Designing a nanobody against a Jannaschia aquimarina toxin

A tryptophan on one of the toxin's helices was the landmark of this site. An arginine sat next to it, a second helix carried several aspartates, and a short strand ran near the start of the chain. The target was a toxin from Jannaschia aquimarina, possibly a single domain of it, and the binder was a nanobody.

Target sequence: MGERWTLTQRAEGDLADIWRFGVRKWSIEQADRYQDAILDVLDMLGRHPGIAPRRDHLLPGLRAFPHASHVIFYRATDPDRGGIEILRIGHGRQDWSALIR

Starting nanobody: QVQLVESGGGLVQAEGSLRLSCLVSGDVFNLFSMGWYRQAPGKQREFVARIFSDGDIYYADSVRGRFTISKDNSKKTLYLQMGSLQPEDTAVYYCRLIGGSSYWGQGTQVTVSS

The two are predicted to dock like this:
Amino acid sequence: MGERWTLTQRAEGDLADIWRFGVRKWSIEQADRYQDAILDVLDMLGRHPGIAPRRDHLLPGLRAFPHASHVIFYRATDPDRGGIEILRIGHGRQDWSALIR
Amino acid sequence: QVQLVESGGGLVQAEGSLRLSCLVSGDVFNLFSMGWYRQAPGKQREFVARIFSDGDIYYADSVRGRFTISKDNSKKTLYLQMGSLQPEDTAVYYCRLIGGSSYWGQGTQVTVSS
């Protein structure tokens, strides 16, 4: 089940930055809980790649799924078997076109 | 496939030291952050330490100054040097790699006797 999604290097950095921000703002324990909640959403998206609306105007095949104050940007990697690639995890108020570029 | 294999646990007296190792299979060792967690009987698993791919390091307050996380890229091995061990450090210690939802080691038991 952990192989139904992968992170790009940029998305790994996004997740790392979210965790580090959470440590500074709240605590390691709260940052870890938020990170684990994001990972659970990635698992769900990997099982249900089509659940989020398409954002083809940003990138062909792109989907965006909101979670709390963040948005998970992903694409299907195997349309026949499922599986997704996580491209970015950005804040909901960021410029999405700049983030995806 | 990524596999994480911990070793180095055991029984040690209070104030003693242990070094835990986590061998990572595959070519993903430098791509993602890695960390150590622990779970004592009847408790929830808790964060111990984390090292990021850029070398940034975080510790839980309960272990800061006593434990040191490090890695050896040539051996694809993550380490946790544990010093000044106390009975409350008794737990199963787990290695974790953040790059997939199930990248945990099997755990290694650390038991600190008073």

All structures and outcomes here came from computational prediction, and none was measured. Numbering is sequential along each chain rather than by an antibody scheme. Each round mutated the reference, meaning the best design so far. Mutated residues always belong to the binder, and the residues they touched belong to the target.

The first round combined Phe32→Val in CDR1 with Arg50→Leu and Phe52→Tyr in CDR2. Phe32 had rested on the target's Glu12, Arg50 had lain against Trp19 and hydrogen bonded to Gln35, and Phe52 had covered Ala16, Trp19 and Arg20. Predicted recognition of the target was far poorer than in the reference, and no reliable pose emerged. Disturbing two partners of Trp19 at once was a plausible cause.

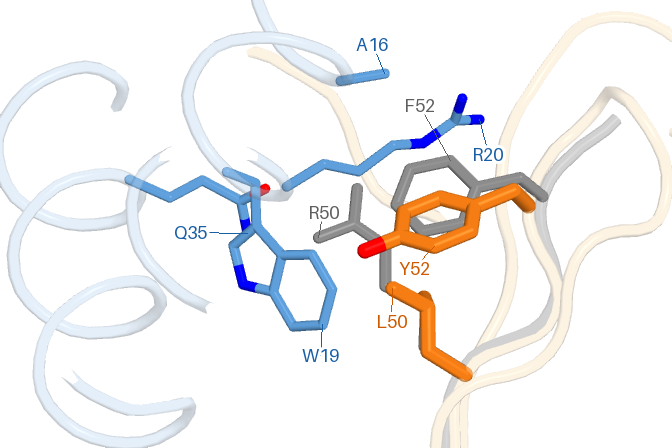
Phe52→Tyr and Arg50→Leu on the earlier design's pose near Ala16, Trp19, Arg20 and Gln35, with old side chains gray, new ones orange and target residues blue. Each close-up shows one of several predicted models, with close polar atoms joined by dashes; the text goes by what most predictions agree on, which may be fewer bonds.

The next round paired Phe52→Thr with Gly99→Asp in CDR3, where the glycine had only grazed the target's Trp5. In the model, the pair appeared to leave the binder much worse at binding, with no dependable placement. Threonine probably could not cover the surface that the ring had, although the added charge may also have mattered.

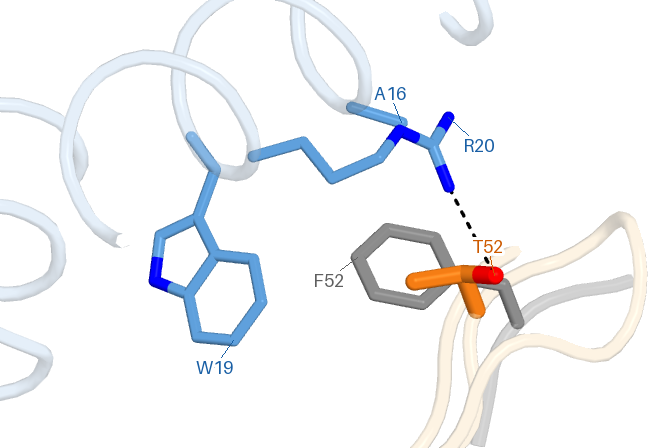
Phe52→Thr beside the target's Ala16, Trp19 and Arg20.

Phe32→Trp, Arg50→His and Phe52→Trp then revisited the positions facing Glu12 and Trp19. Against the reference, they were predicted to make a far poorer binder, whose position could not be settled. The larger rings may have fitted badly, and histidine lacks arginine's reach toward Gln35.

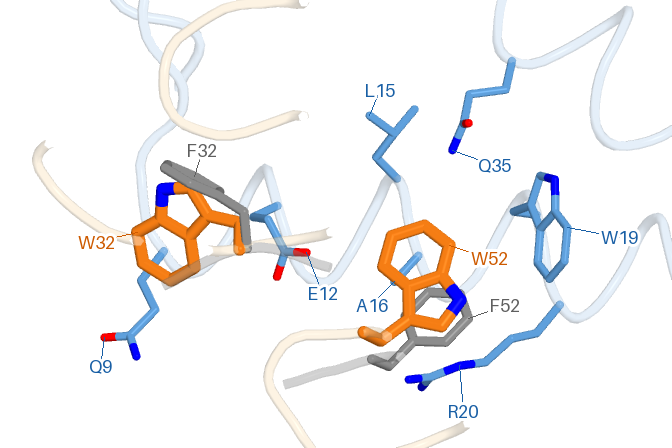
Phe52→Trp and Phe32→Trp near the target's Glu12, Ala16, Trp19 and Arg20.

Round four tried Phe32→Leu, opposite Glu12, with Tyr58→Ile in CDR2, where the tyrosine had leaned on Trp19, Arg20 and Val23. Predicted recognition improved, and this variant became the reference. Leu32 only brushed Glu12, while Ile58 kept Trp19 and Arg20 but let go of Val23. The contacts did not explain the gain, though they suggested that neither position strictly needed a ring.

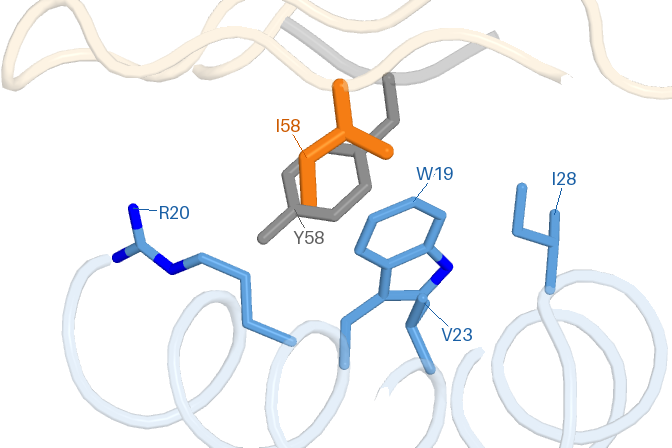
Tyr58→Ile near the target's Trp19, Arg20, Val23 and Ile28.

Phe52→Arg came next, with Arg96→Asn and Gly100→Arg in CDR3. Phe52 had covered the Trp19 patch, Arg96 had formed a salt bridge with Asp36, and Gly100 had skimmed Glu3, Trp5 and Thr6. The modelled binder was much worse at binding and found no convincing pose. A positive charge near the target's Arg20 may have been repelled, but the CDR3 mutations could have shared the blame.

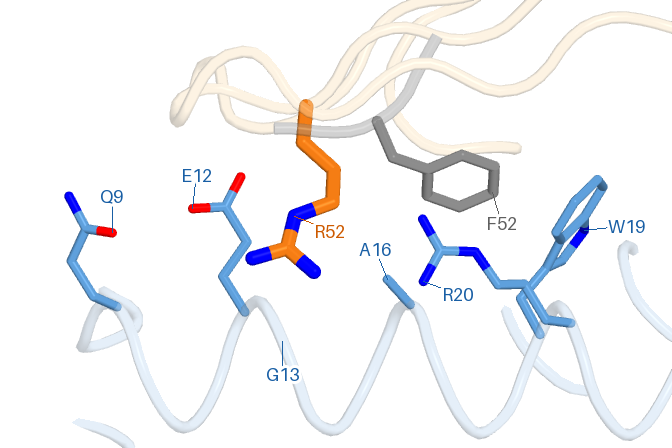
Phe52→Arg near the target's Ala16, Trp19 and Arg20.

Arg50→Asp, Ser53→Arg and Asp56→Glu all fell in CDR2. Arg50 had contacted Trp19 and Gln35, Ser53 had hydrogen bonded to Glu12, and Asp56 had made a salt bridge with Arg20. The prediction was a far poorer binder with no trustworthy pose. Arginine can lay its flat, positive tip against a tryptophan ring, and a short, negative aspartate was an unlikely substitute.

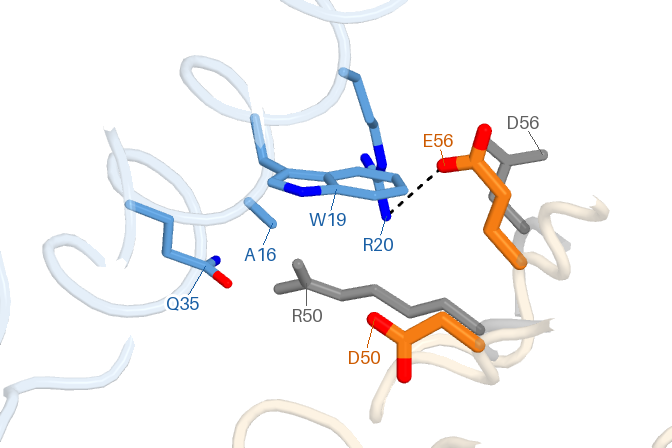
Arg50→Asp and Asp56→Glu near the target's Trp19, Arg20 and Gln35.

Round seven combined Leu31→Gly in CDR1 with Gly100→Ser and Ser102→Asp in CDR3. The old residues had made only glancing contacts, Leu31 with Glu12, Gly100 with Glu3, Trp5 and Thr6, and Ser102 with Leu39. Computed recognition was better than in the reference, and all three were carried forward. Gly31 remained marginal, but Ser100 made a backbone hydrogen bond with the backbone of Leu7, and Asp102 settled against Trp5 and Leu39. The binder's Ser33 also gained a hydrogen bond to Glu12, and its Ser101 reached Glu3. Closer engagement of CDR3 with the target's strand probably helped.

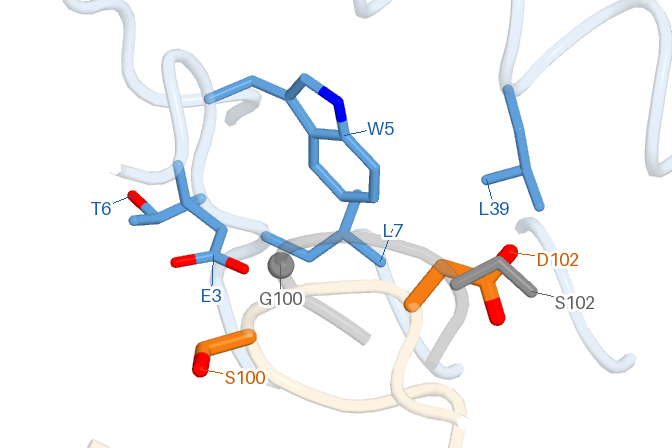
Gly100→Ser and Ser102→Asp near the target's Glu3, Trp5, Leu7 and Leu39.

Leu32→Phe, Ile57→Thr and Arg96→Lys followed. Leu32 by then rested on Glu12, Ile57 in CDR2 had no lasting contact, and Arg96 bridged to Asp36. In the model, the trio appeared to leave the binder better at binding, and it became the reference. Phe32 spanned Gln9 and Glu12, Thr57 stayed clear, and Lys96 only brushed Gln35 and Asp36. The binder's Ser33 added a backbone hydrogen bond to Glu12, and its Ile98 gained Trp5 and Leu15. Ser100 lost its bond to Leu7, Ser101 left Glu3 and Asp102 left Trp5. The new nonpolar packing may have outweighed these losses and the missing salt bridge.

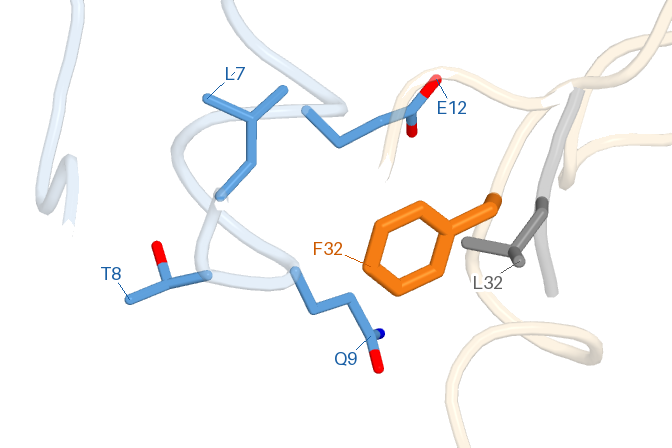
Leu32→Phe near the target's Gln9 and Glu12.

The ninth round tried Phe32→His, Ile98→Lys and Asp102→Tyr. Phe32 had covered Gln9 and Glu12, Ile98 had nestled among Trp5, Leu15, Gln35 and Leu39, and Asp102 had no persistent partner. A far poorer binder was predicted, in a shifted pose. His32 scarcely met Glu12, Lys98 formed a salt bridge with the target's Asp32, and Tyr102 touched Asp36 and hydrogen bonded to Asp40 and the backbone of Leu39. The binder's Ser33, Gly99 and Ser100 lost hydrogen bonds. The new polar contacts apparently could not replace these bonds and the isoleucine's packing.

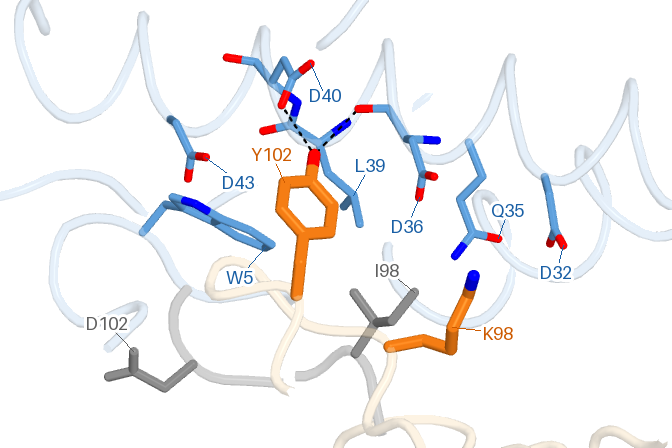
Ile98→Lys and Asp102→Tyr near the target's Trp5, Asp32, Asp36, Leu39 and Asp40.

Asp54→Glu in CDR2 was then paired with Ser101→Trp. Asp54 had bridged to Arg20, while Ser101 had lain along Arg4 and Trp5, hydrogen bonding to both backbones. Predicted recognition fell far below the reference. Glu54 kept the bridge, but Trp101 only grazed Trp5. Although the binder's Lys96 gained a bridge to Asp36, its Ile98 lost Trp5 and Leu15, and its Phe32 lost Gln9. The bulky ring probably pushed CDR3 off the strand.

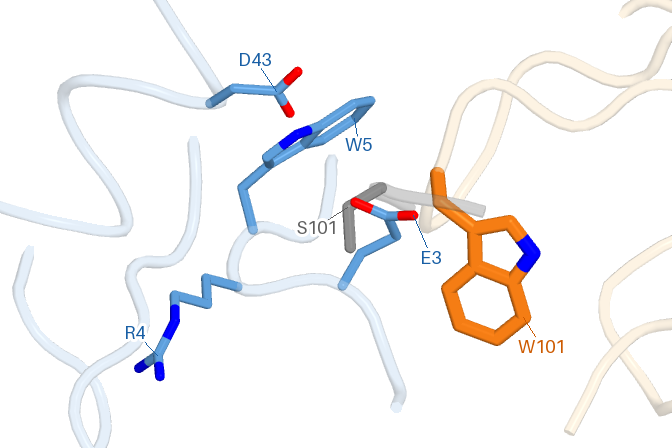
Ser101→Trp near the target's Glu3, Arg4 and Trp5.

Next came Phe52→Tyr, Tyr59→Val and Ser101→Lys. Phe52 had sat on the Trp19 patch, Tyr59 in CDR2 had skimmed Ile28, and Ser101 had held Arg4 and Trp5. The model suggested much weaker binding and could not place the binder reliably. Two well-connected positions changed together, so the effect of tyrosine's extra hydroxyl could not be separated.

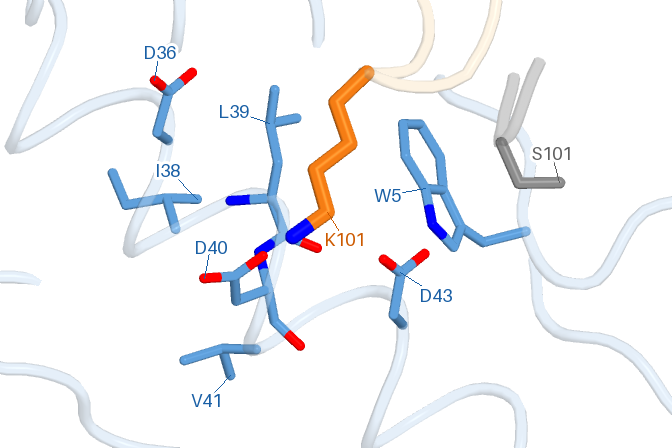
Ser101→Lys on the earlier design's pose near the target's Trp5, Leu39 and Asp43.

Round twelve combined Asp54→Gln, Gly99→Ser and Ser100→Pro. Asp54 had paired with Arg20, Gly99 had bonded backbone to backbone with Leu7, and Ser100 had touched Thr6 and hydrogen bonded to Glu3. They were predicted to leave a far poorer binder, without a credible pose. Glutamine removed a charge, while proline, rigid and lacking a backbone NH, may have disrupted pairing with the strand.

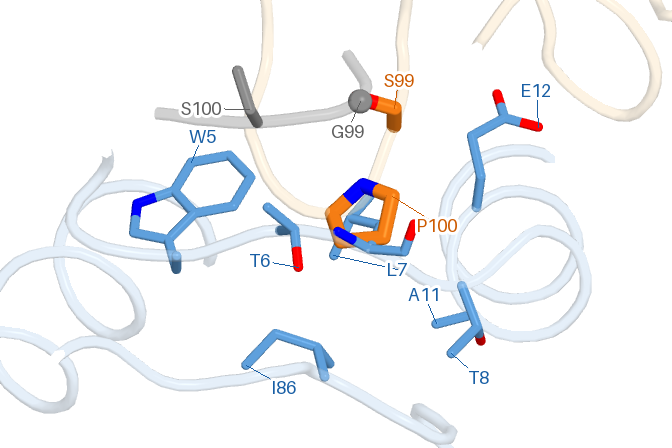
Ser100→Pro and Gly99→Ser on the earlier design's pose near the target's Trp5, Thr6 and Leu7.

Gly31→Ser, Ser101→Gly and Asp102→Asn followed. Gly31 had brushed Gln9 and Glu12, Ser101 had held Arg4 and Trp5, and Asp102 had no regular contact. Modelled recognition was poorer than in the reference. Ser31 grazed Glu12, Asn102 met Leu39, and Gly101 kept only a faint touch on Trp5. The binder's Phe32 and Ser33 lost contacts with Glu12, while its Ser53 gained one. Glycine's flexibility may have loosened the strand pairing.

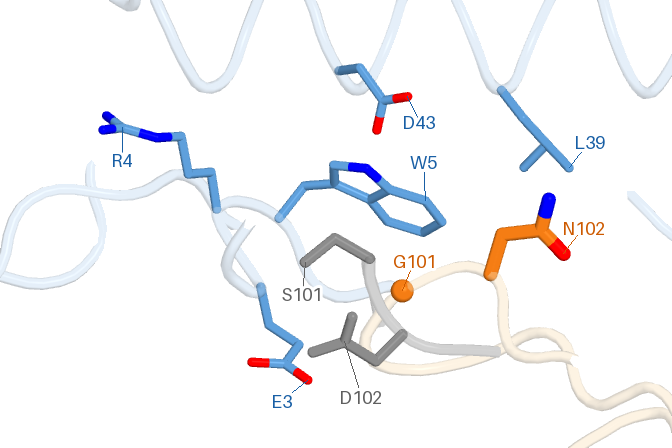
Ser101→Gly and Asp102→Asn near the target's Arg4, Trp5 and Leu39.

The next round tried Gly31→Leu, Phe52→Leu and Ser100→Tyr, replacing residues that had faced Gln9 and Glu12, the Trp19 patch, and Glu3 and Thr6, respectively. The binder appeared much worse at binding in the model, and its pose was unresolved. Leucine at 31 had been tolerated earlier, so suspicion fell on the lost ring at 52 or the added bulk at 100.

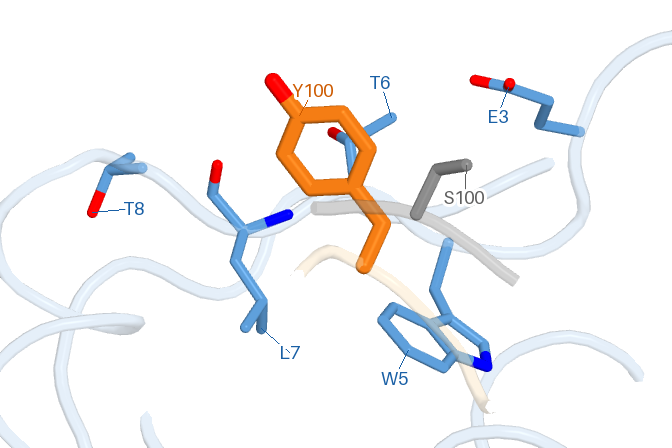
Ser100→Tyr on the earlier design's pose near the target's Glu3, Trp5 and Thr6.

Ile58→Phe and Gly99→Leu then altered a contact with Trp19 and the position bonded to Leu7. A far poorer binder was predicted, and the pose moved. Phe58 reached Trp19, Val23 and Ile28, while Leu99 met Trp5 instead of Leu7. The binder's Asp54 lost its bridge to Arg20, and its Phe32 left Gln9 and Glu12. Extra local packing seemed to come at the expense of the overall fit.

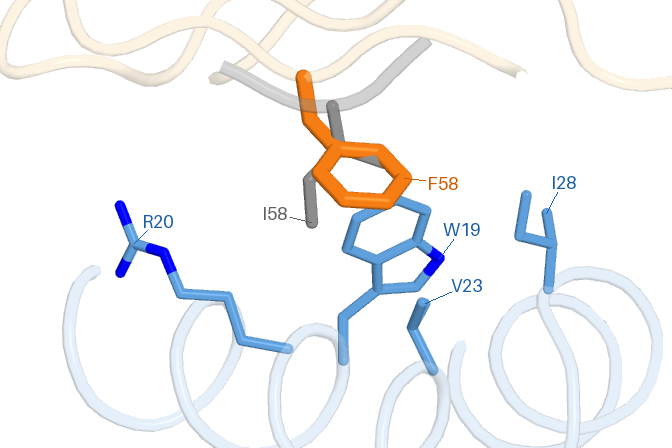
Ile58→Phe near the target's Trp19, Arg20, Val23 and Ile28.

Round sixteen combined Asp56→Thr, Gly99→Val and Ser100→Thr. Asp56 had bridged to Arg20, Gly99 had bonded to Leu7, and Ser100 had contacted Glu3 and Thr6. Predicted recognition was about equal to that of the reference, which was retained. Thr56 hydrogen bonded to Arg20, Val99 preserved the backbone bond, and Thr100 kept Thr6 but not Glu3. Valine and threonine favor extended backbones, which may explain why they were tolerated along the strand.

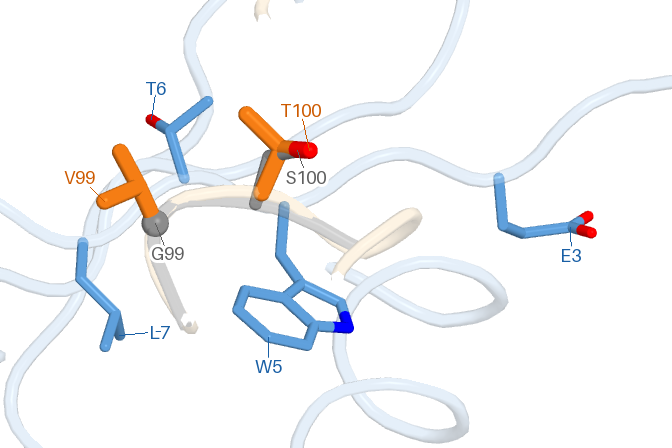
Ser100→Thr and Gly99→Val near the target's Glu3, Trp5, Thr6 and Leu7.

Phe32→Ile, Asp54→Tyr and Ser101→Lys replaced residues that had engaged Gln9 and Glu12, Arg20, and Arg4 and Trp5, respectively. The model indicated much weaker binding in a displaced pose. Ile32 moved to Leu15 and Leu39, Tyr54 moved to Thr8, Gln9 and Glu12, and Lys101 found no lasting partner. The binder's Phe52 also lost Trp19. Giving up anchors on both helix and strand probably let the binder slide.

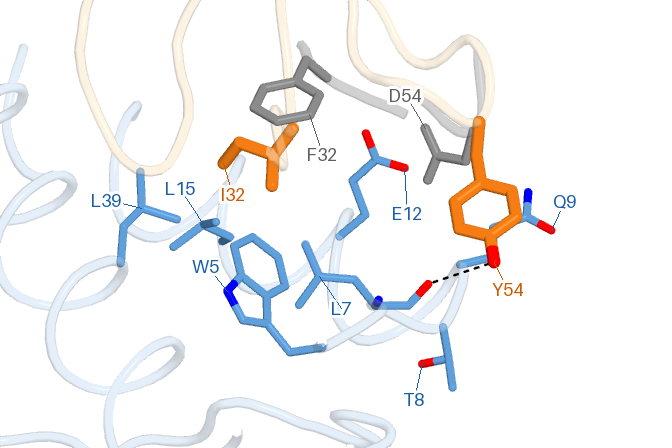
Phe32→Ile and Asp54→Tyr, with the old binder laid onto the new pose, near the target's Gln9, Glu12, Leu15 and Leu39.

The best design overall came from round eight. It carried Leu31→Gly, Ile57→Thr, Tyr58→Ile, Arg96→Lys, Gly100→Ser and Ser102→Asp, with Phe32 restored. It was predicted to bind far better than the starting nanobody, with a confidently modelled interface.

Final nanobody: QVQLVESGGGLVQAEGSLRLSCLVSGDVFNGFSMGWYRQAPGKQREFVARIFSDGDTIYADSVRGRFTISKDNSKKTLYLQMGSLQPEDTAVYYCKLIGSSDYWGQGTQVTVSS

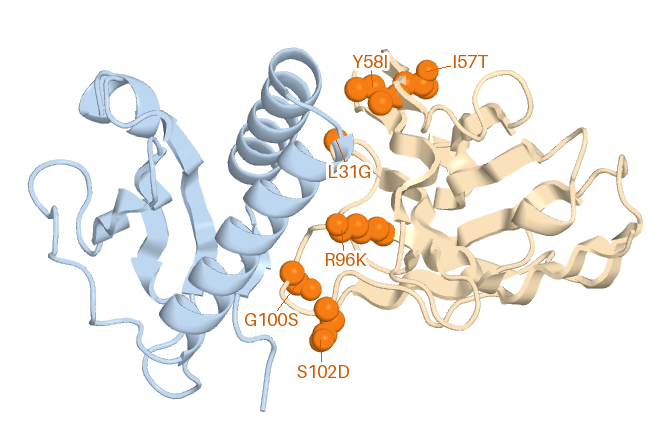
The whole final complex, with the target pale blue, the binder pale orange and side chains that differ from the start as orange spheres.

The predictions favored a binder that held both the helices and the strand, although no mutation was tested alone. Around the target's Trp19, they favored the binder's Phe47, Arg50 and Phe52, with a compact nonpolar residue at 58. Every variant that replaced Arg50 or Phe52 lost its pose. The target's Arg20 was best met by aspartate at 54 and an acid or small hydrogen-bonding residue at 56. The binder's Phe32 and Ser33 held Glu12, and its framework Tyr37 bonded to the target's Asp32.

In CDR3, the predictions favored nonpolar Ile98 against the target's Trp5, Leu15 and Leu39, with the binder's Tyr103 also covering Trp5 and Leu39. Along the strand they favored glycine or valine at 99, serine or threonine at 100, and serine at 101, preserving backbone bonds to the target's Leu7 and Trp5. They argued against charge at 98, proline at 100, large side chains at 99 to 101, and new contacts gained by shifting the binder off these anchors.